The target is an ABM domain-containing protein from Chloroflexota.

Target sequence: MFYAINGIKLKPGVREEFVRLLEANARGASNEPGCISFNVIQDNSNPDVLWFIEAYEQEKDFEDHQQTLHFKEWHPHFNRMIEEFIPNADVMGYPIYPPASGWSENT

Starting minibinder sequence: SEEERRLIRRVREIARETVRLLEEAARTQSPEAIEEAREGAKRVQLAGADVFNAELERIQKSMWNAVGALENGNLDQARAIIADIRRRL

In silico complex, binder last:
């Protein structure tokens, strides 16, 4: 299991449009065979800061996500609407806890 | 395609210019030099808007990390990040 975590700061006034456009990419990502989860959260202290928390089976699946049509349609909007990437907030790695096999089904 | 390779080369040229700004900011530590490096990071991001390349995006993120390190006075970290960016270009 491979995690990609990054943070961005939006330009002023674009948050509602950004989230609308994001939803199409997030739905596409959630349907990818190698994507385990795709989550975006709004920072509690700054509503214009968003955190992407993505999980894939392998690092290659993260790279494959970036080659999809829904990503390519999304990416120019992302680039125009962000002000900056949050410094020291681009993290990639593997889970230590819980381990990938430790995720339980909830009923 | 040849057009995508040409665009990637253009973004890499702009990125090399930004690396020089980052190196100058690390050398001088002046707020003005750090701001110039920050503006350089924005130019790389804008230049890459219409072409996606995973390595270029990693370089973009690393440039923002270098700017953050400079703003926080973490020079050893900043220099390490800048050197890594140069190796990737």
């Amino acid at each position: 299991m491979f995690y990609a975590i990054n943070g961005i700061k939006l330009k002023p006034g674009v948050r509602e449009e950004f989230v609308r456009l994001l939803e199409a990419n997030a739905r596409g990502a959630s349907n990818e065979p190698g994507c385990i989860s795709f989550n975006v959260i709004q920072d509690n202290s700054n509503p214009d800061v968003l955190w992407f928390i993505e999980a894939y089976e392998q690092e290659k699946d993260f790279e494959d996500h970036q080659q999809t049509l829904h990503f390519k349609e999304w990416h120019p909007h992302f680039n125009r609407m962000i002000e900056e990437f949050i410094p020291n907030a681009d993290v990639m790695g593997y889970p230590i806890y819980p381990p990938a096999s430790g995720w339980s089904e909830n009923t | 395609s040849e057009e995508e390779r040409r665009l990637i080369r253009r973004v890499r040229e702009i990125a090399r210019e930004t690396v020089r700004l980052l190196e100058e900011a690390a050398r001088t530590q002046s707020p003005e030099a750090i701001e110039e490096a920050r503006e350089g990071a924005k130019r790389v991001q804008l230049a890459g808007a219409d072409v996606f390349n995973a390595e270029l995006e990693r370089i973009q993120k690393s440039m923002w990390n270098a700017v953050g390190a400079l703003e926080n006075g973490n020079l050893d970290q900043a220099r390490a990040i800048i050197a890594d960016i140069r190796r990737r270009l």

All structures here are computer models, and every effect on binding is predicted from their interfaces rather than measured.

## Trial 1: N65->K

The edit N65->K, in helix 3 of the binder, reduces predicted binding. The original asparagine forms a hydrogen bond to the backbone of N88, in a loop of the target. With lysine there, the model cannot place the binder with confidence. A short amide can meet a backbone group at a well-defined distance, which a long, flexible, charged side chain probably does less well. The starting sequence remains the best design so far.

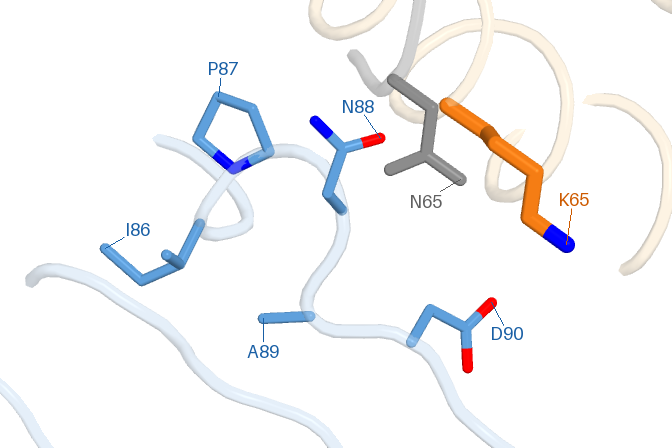
N65->K near target residues P87, N88 and D90, with the old side chain in gray, the new one in orange and the target's residues in blue. Here and below, any dashes link polar atoms that lie close in one sampled model; only those that persist from model to model count as bonds in the text.

## Trial 2: E57->H

Predicted binding is reduced when helix 3 of the binder receives the edit E57->H. The glutamate forms a hydrogen bond with H75, on a target helix, whereas the histidine variant yields no reliable model of the complex. Histidine can form hydrogen bonds too, but it has a different shape and lacks the negative charge, so it may be a poor substitute for a carboxylate. E57 stays.

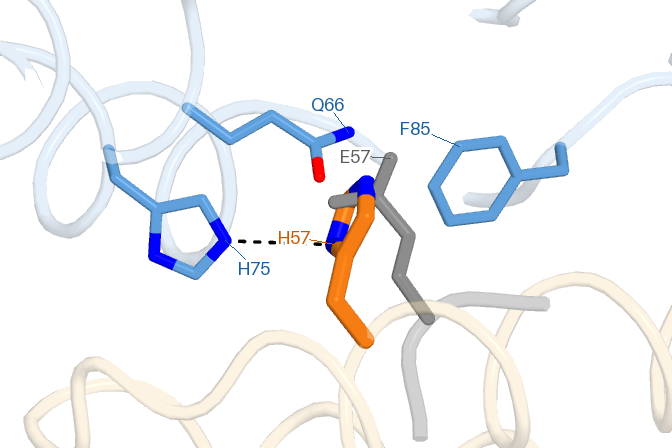
E57->H with target residues Q66, H75 and F85.

## Trial 3: K61->Y

With K61->Y, also in helix 3, predicted binding is reduced. The lysine does two jobs, lying against target F85 and D90 while its charged tip forms a salt bridge with D90. The tyrosine variant has no dependable placement on the target. An aromatic ring could in principle pack against F85, but it cannot supply a positive charge for D90, which is a likely reason for the loss. K61 is retained.

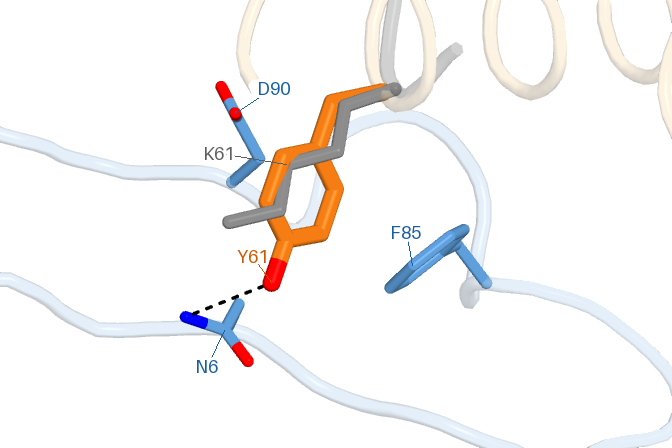
K61->Y with target residues N6, F85 and D90.

## Trial 4: R38->H

The edit R38->H, in helix 2 of the binder, leads to reduced predicted binding. The arginine makes a salt bridge with E84, on a target strand, and with histidine the binder's position becomes uncertain. Histidine is shorter and mostly uncharged at neutral pH, so it probably offers neither the reach nor the charge that this pairing uses. The edit is dropped.

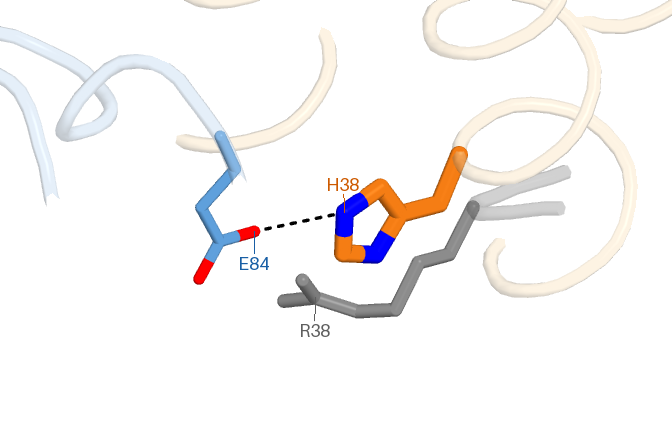
R38->H with target residue E84.

## Trial 5: A54->T

A54->T, in helix 3 of the binder, leaves predicted binding essentially unchanged. Alanine only grazes target Q66, and threonine does the same. The added hydroxyl and methyl groups find no new partner, which suggests that this position lies at the margin of the interface. The best design so far keeps its alanine.

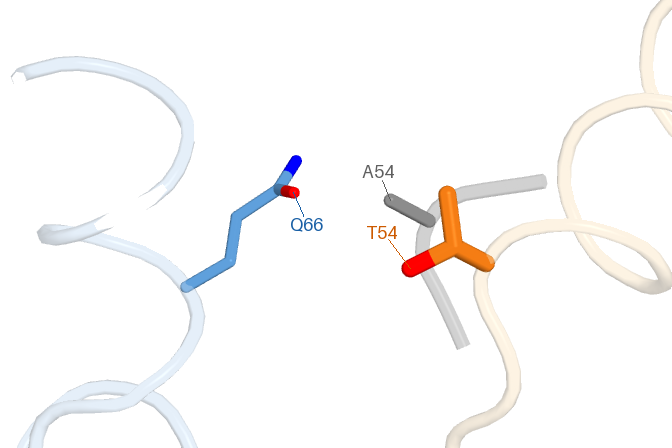
A54->T with target residue Q66.

## Trial 6: E57->A

Shortening the binder's side chain with E57->A reduces predicted binding. Alanine has no group that could take over the glutamate's hydrogen bond to target H75, and the modelled complex is again unreliable. Since both a ring and a lone methyl group fare worse here, excess bulk is not a sufficient explanation. The simpler inference is that the carboxylate itself matters, and E57 is kept.

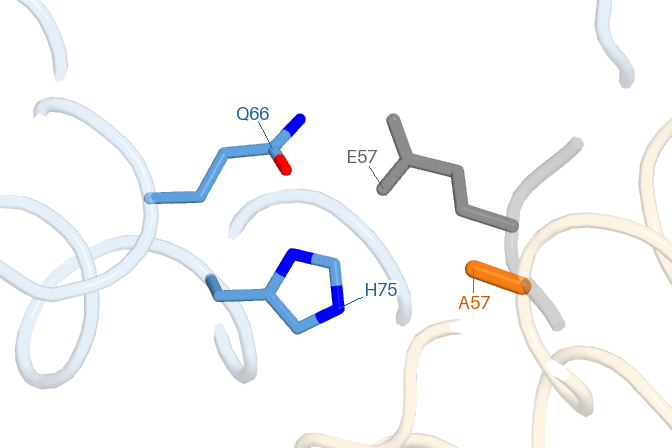
E57->A with target residues Q66 and H75.

## Trial 7: D50->V

For D50->V, in the binder loop between helices 2 and 3, predicted binding is reduced. The aspartate makes only a glancing contact with target P76, yet the valine variant cannot be positioned with any certainty. So slight a contact does not explain the result. Aspartate often suits turns, and a branched, nonpolar valine may disturb the loop's shape. The edit is not carried forward.

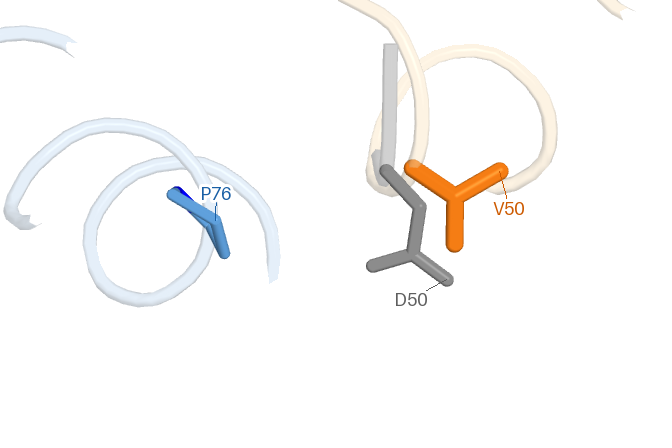
D50->V, with the variant laid onto the earlier design's pose, beside target residue P76.

## Trial 8: L46->E

The edit L46->E, in helix 2 of the binder, improves predicted binding. The leucine has no consistent contact with the target, while the glutamate just reaches K11, in a target loop. A nonpolar side chain thus gives way to a negative charge near a positive one. Electrostatic attraction is a plausible source of the gain, although the modelled contact is light. The variant with E46 becomes the best design so far.

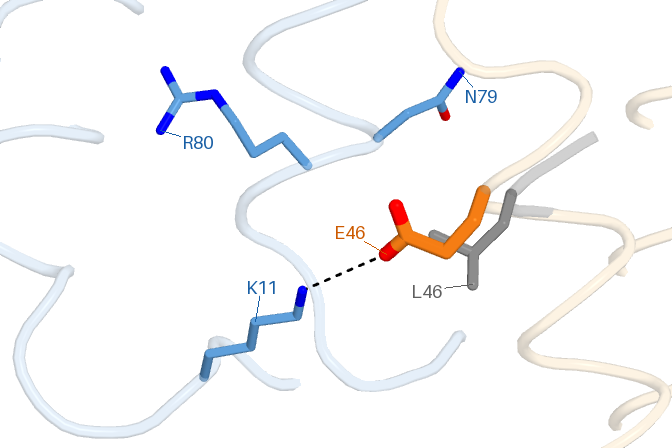
L46->E with target residues K11, N79 and R80.

## Trial 9: Q45->P

Predicted binding is improved by Q45->P, at the neighboring position in helix 2. The glutamine rests against target I82 and forms a hydrogen bond to its backbone. Proline gives up both interactions and only brushes target N79. Elsewhere, however, binder residues E57 and Q60 come into contact with target F85.

Proline restricts the backbone and often bends a helix. Here it may adjust the end of helix 2 so that helix 3 sits more closely against the target. On that reading, a local hydrogen bond is worth trading for a better overall fit. P45 joins E46 in the best design so far.

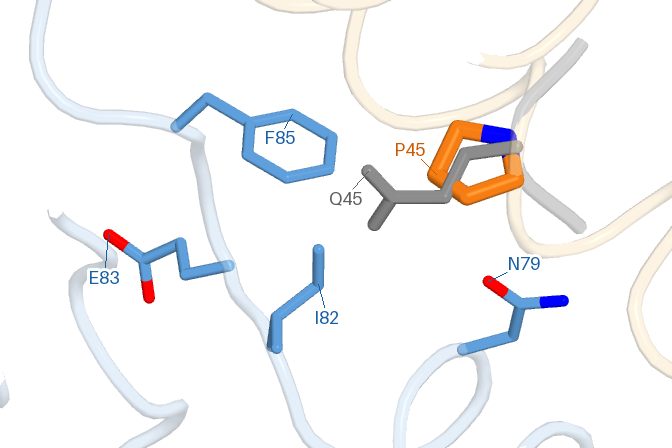
Q45->P with target residues N79, I82, E83 and F85.

## Trial 10: N65->Y

With N65->Y in helix 3 of the binder, predicted binding is greatly reduced. The asparagine's hydrogen bond to the backbone of target N88 has no identifiable replacement, because the model finds no trustworthy arrangement for the variant. Tyrosine carries its polar group at the far end of a large ring, probably too far out to serve the same purpose. N65 stays.

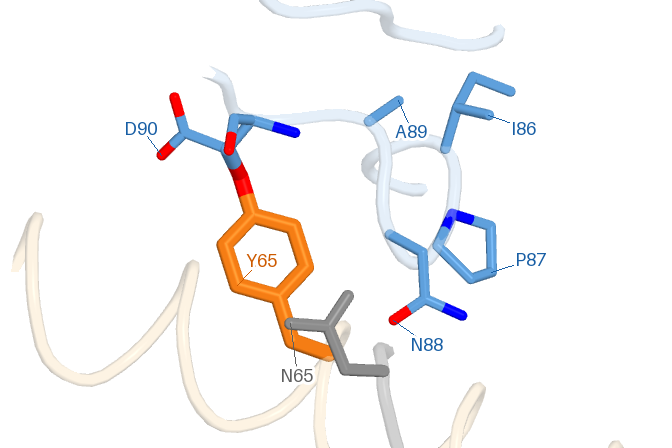
N65->Y with target residues P87, N88 and D90.

## Trial 11: N65->H

N65->H also reduces predicted binding sharply. Histidine is closer to asparagine in reach and can donate a hydrogen bond, but it too leaves the binder without a well-defined position. Lysine, tyrosine and histidine differ in charge and shape, and all are larger than asparagine. Together they suggest that the backbone of target N88 is best met by a compact amide, which the best design so far retains.

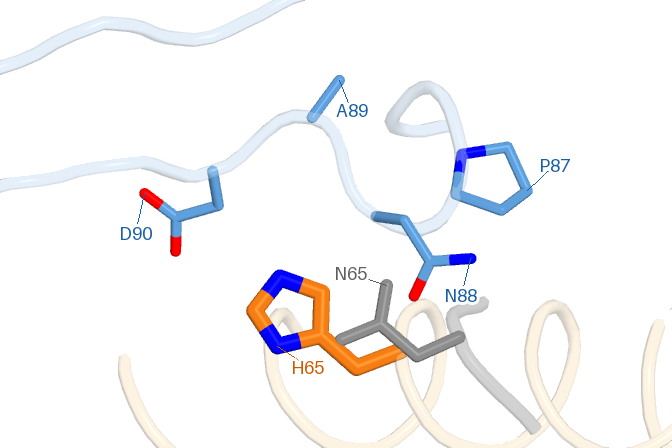
N65->H with target residues P87, N88 and D90.

## Trial 12: G48->F

The edit G48->F, at the end of the binder's helix 2, brings a large reduction in predicted binding. Glycine has only a faint contact with target N79, whereas phenylalanine forms a hydrogen bond to it through the backbone. Meanwhile, binder A49 loses its own backbone hydrogen bond to N79, and binder E57 loses contact with target F85.

These shifts do not clearly account for so large an effect. The new hydrogen bond makes no use of the ring, and a bulky nonpolar group may be ill suited to this polar spot. The edit is discarded.

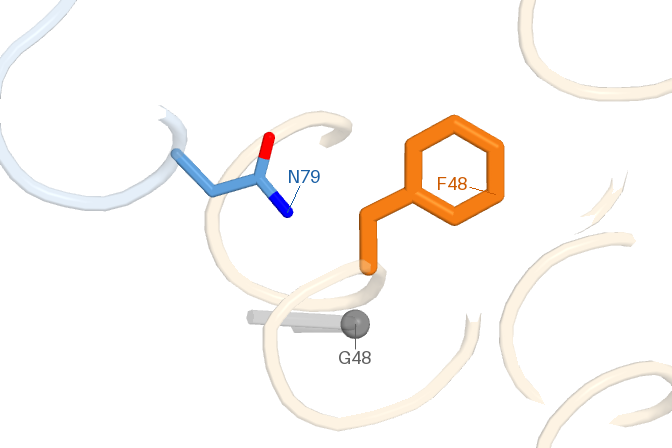
G48->F with target residue N79.

## Trial 13: Q60->M

Predicted binding is about the same after Q60->M, in helix 3 of the binder. Methionine lies against target F85 just as glutamine does, so either flexible side chain appears able to cover this ring. Elsewhere, binder K42 gains a salt bridge with target E83, while the backbone hydrogen bond from binder A49 to target N79 and the contact between binder E57 and F85 disappear. These changes may offset one another. The best design so far keeps Q60.

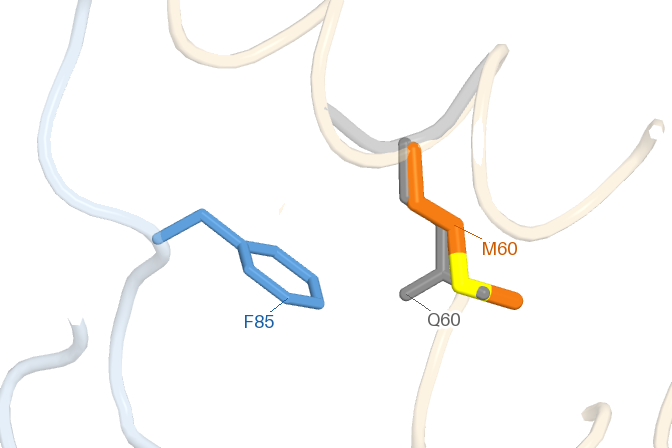
Q60->M with target residue F85.

## Trial 14: K42->Y and F52->W

Made together, K42->Y in helix 2 and F52->W in the following binder loop greatly reduce predicted binding. Beforehand, K42 lies along target E83, and F52 nestles against target Q66, F71 and H75. Afterwards, no convincing complex emerges. Tyrosine removes a positive charge beside an acidic residue, and tryptophan may be too large for the space phenylalanine occupies. Neither edit is tested alone, so the loss cannot be assigned to one of them, and both are dropped.

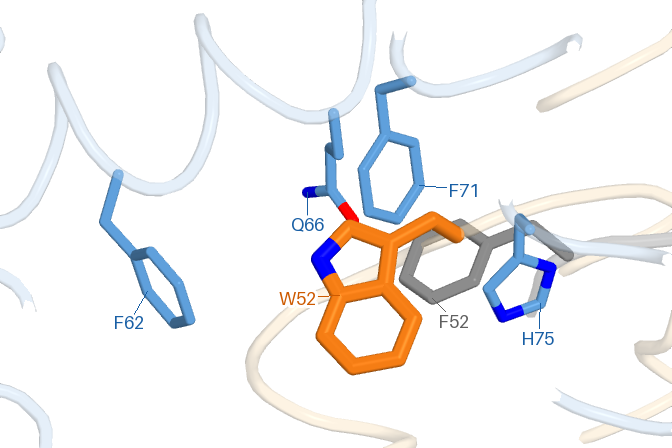
F52->W with target residues F62, Q66, F71 and H75.

## Trial 15: G48->N and A54->P

The pair G48->N, in helix 2 of the binder, and A54->P, in helix 3, improves predicted binding. Where glycine scarcely meets target N79, asparagine forms a backbone hydrogen bond to it. Binder P45 also gains a backbone hydrogen bond to N79 and settles against both N79 and target I82. Position 54 has no consistent target contact as either alanine or proline, though proline could stiffen the start of helix 3.

Binder A49 loses its hydrogen bond to N79, and binder E57 its contact with target F85. Both losses, and the new bond at position 48, also occur with G48->F, so they cannot by themselves explain the opposite outcomes. The closer seating of P45 is a more distinctive difference, but neither edit can be credited alone. Both enter the best design so far.

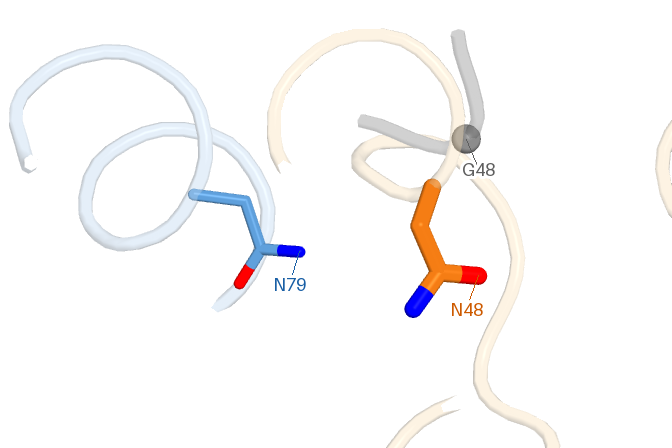
G48->N with target residue N79.

## Trial 16: R38->M

R38->M, in helix 2 of the binder, strongly reduces predicted binding. The arginine's salt bridge to target E84 is lost, and methionine makes no lasting contact with the target. The binder loop suffers too: A49 loses a backbone hydrogen bond to target H75 and its contact with target R80, and D50 loses a salt bridge to R80. Methionine is long but uncharged, so this result and that of R38->H both point to the positive charge, which may help hold the whole binder in position. R38 is retained.

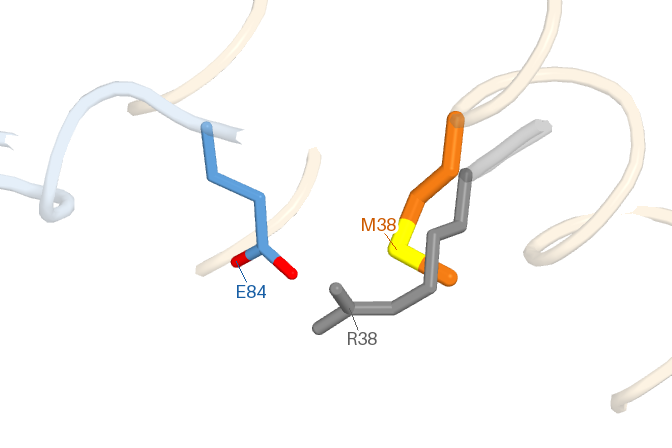
R38->M with target residue E84.

## The final design

The overall best design is the one from trial 15, carrying Q45->P, L46->E, G48->N and A54->P. Its predicted binding is greatly improved over the start, and its interface is modelled with confidence.

Final sequence: SEEERRLIRRVREIARETVRLLEEAARTQSPEAIEEAREGAKRVPEANADVFNPELERIQKSMWNAVGALENGNLDQARAIIADIRRRL

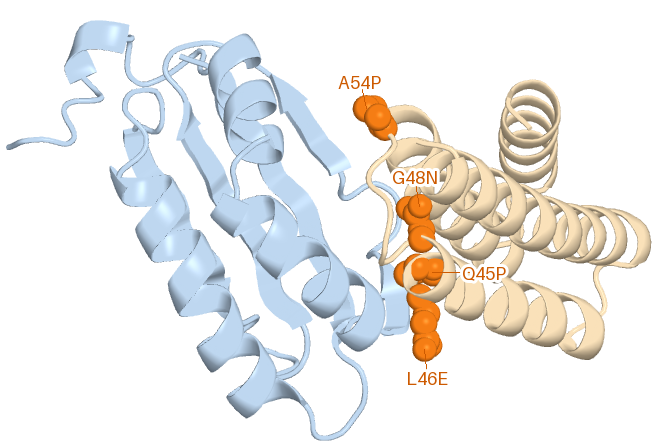
The whole final complex, with the target in pale blue, the binder in pale orange and the side chains that differ from the start as orange spheres.

## What the target wants from a binder

The predictions favor charges that complement the target's surface. Binder R38 pairs with target E84 and binder K61 with target D90, and the replacements tried at both positions reduce predicted binding. In the final model, binder K42, E46 and D50 also form salt bridges with target E83, K11 and R80, respectively. Polar fit matters as well, with glutamate favored at binder position 57 for target H75, and a compact asparagine at 65 for the backbone of target N88.

Nonpolar contact centers on binder F52, against target Q66, F71 and H75, and on binder Q60, K61 and W64 around target F85. Position 60 accepts methionine, while W64 is untested. Near target N79, the predictions favor proline at binder position 45 and asparagine at 48, the latter supported only in combination with P54.

They disfavor removing the charge at binder positions 38, 50, 57 or 61, enlarging N65, placing phenylalanine at 48, and combining Y42 with W52. The predicted gains come from keeping the established charged and polar anchors while adjusting the region from the end of helix 2 to the start of helix 3.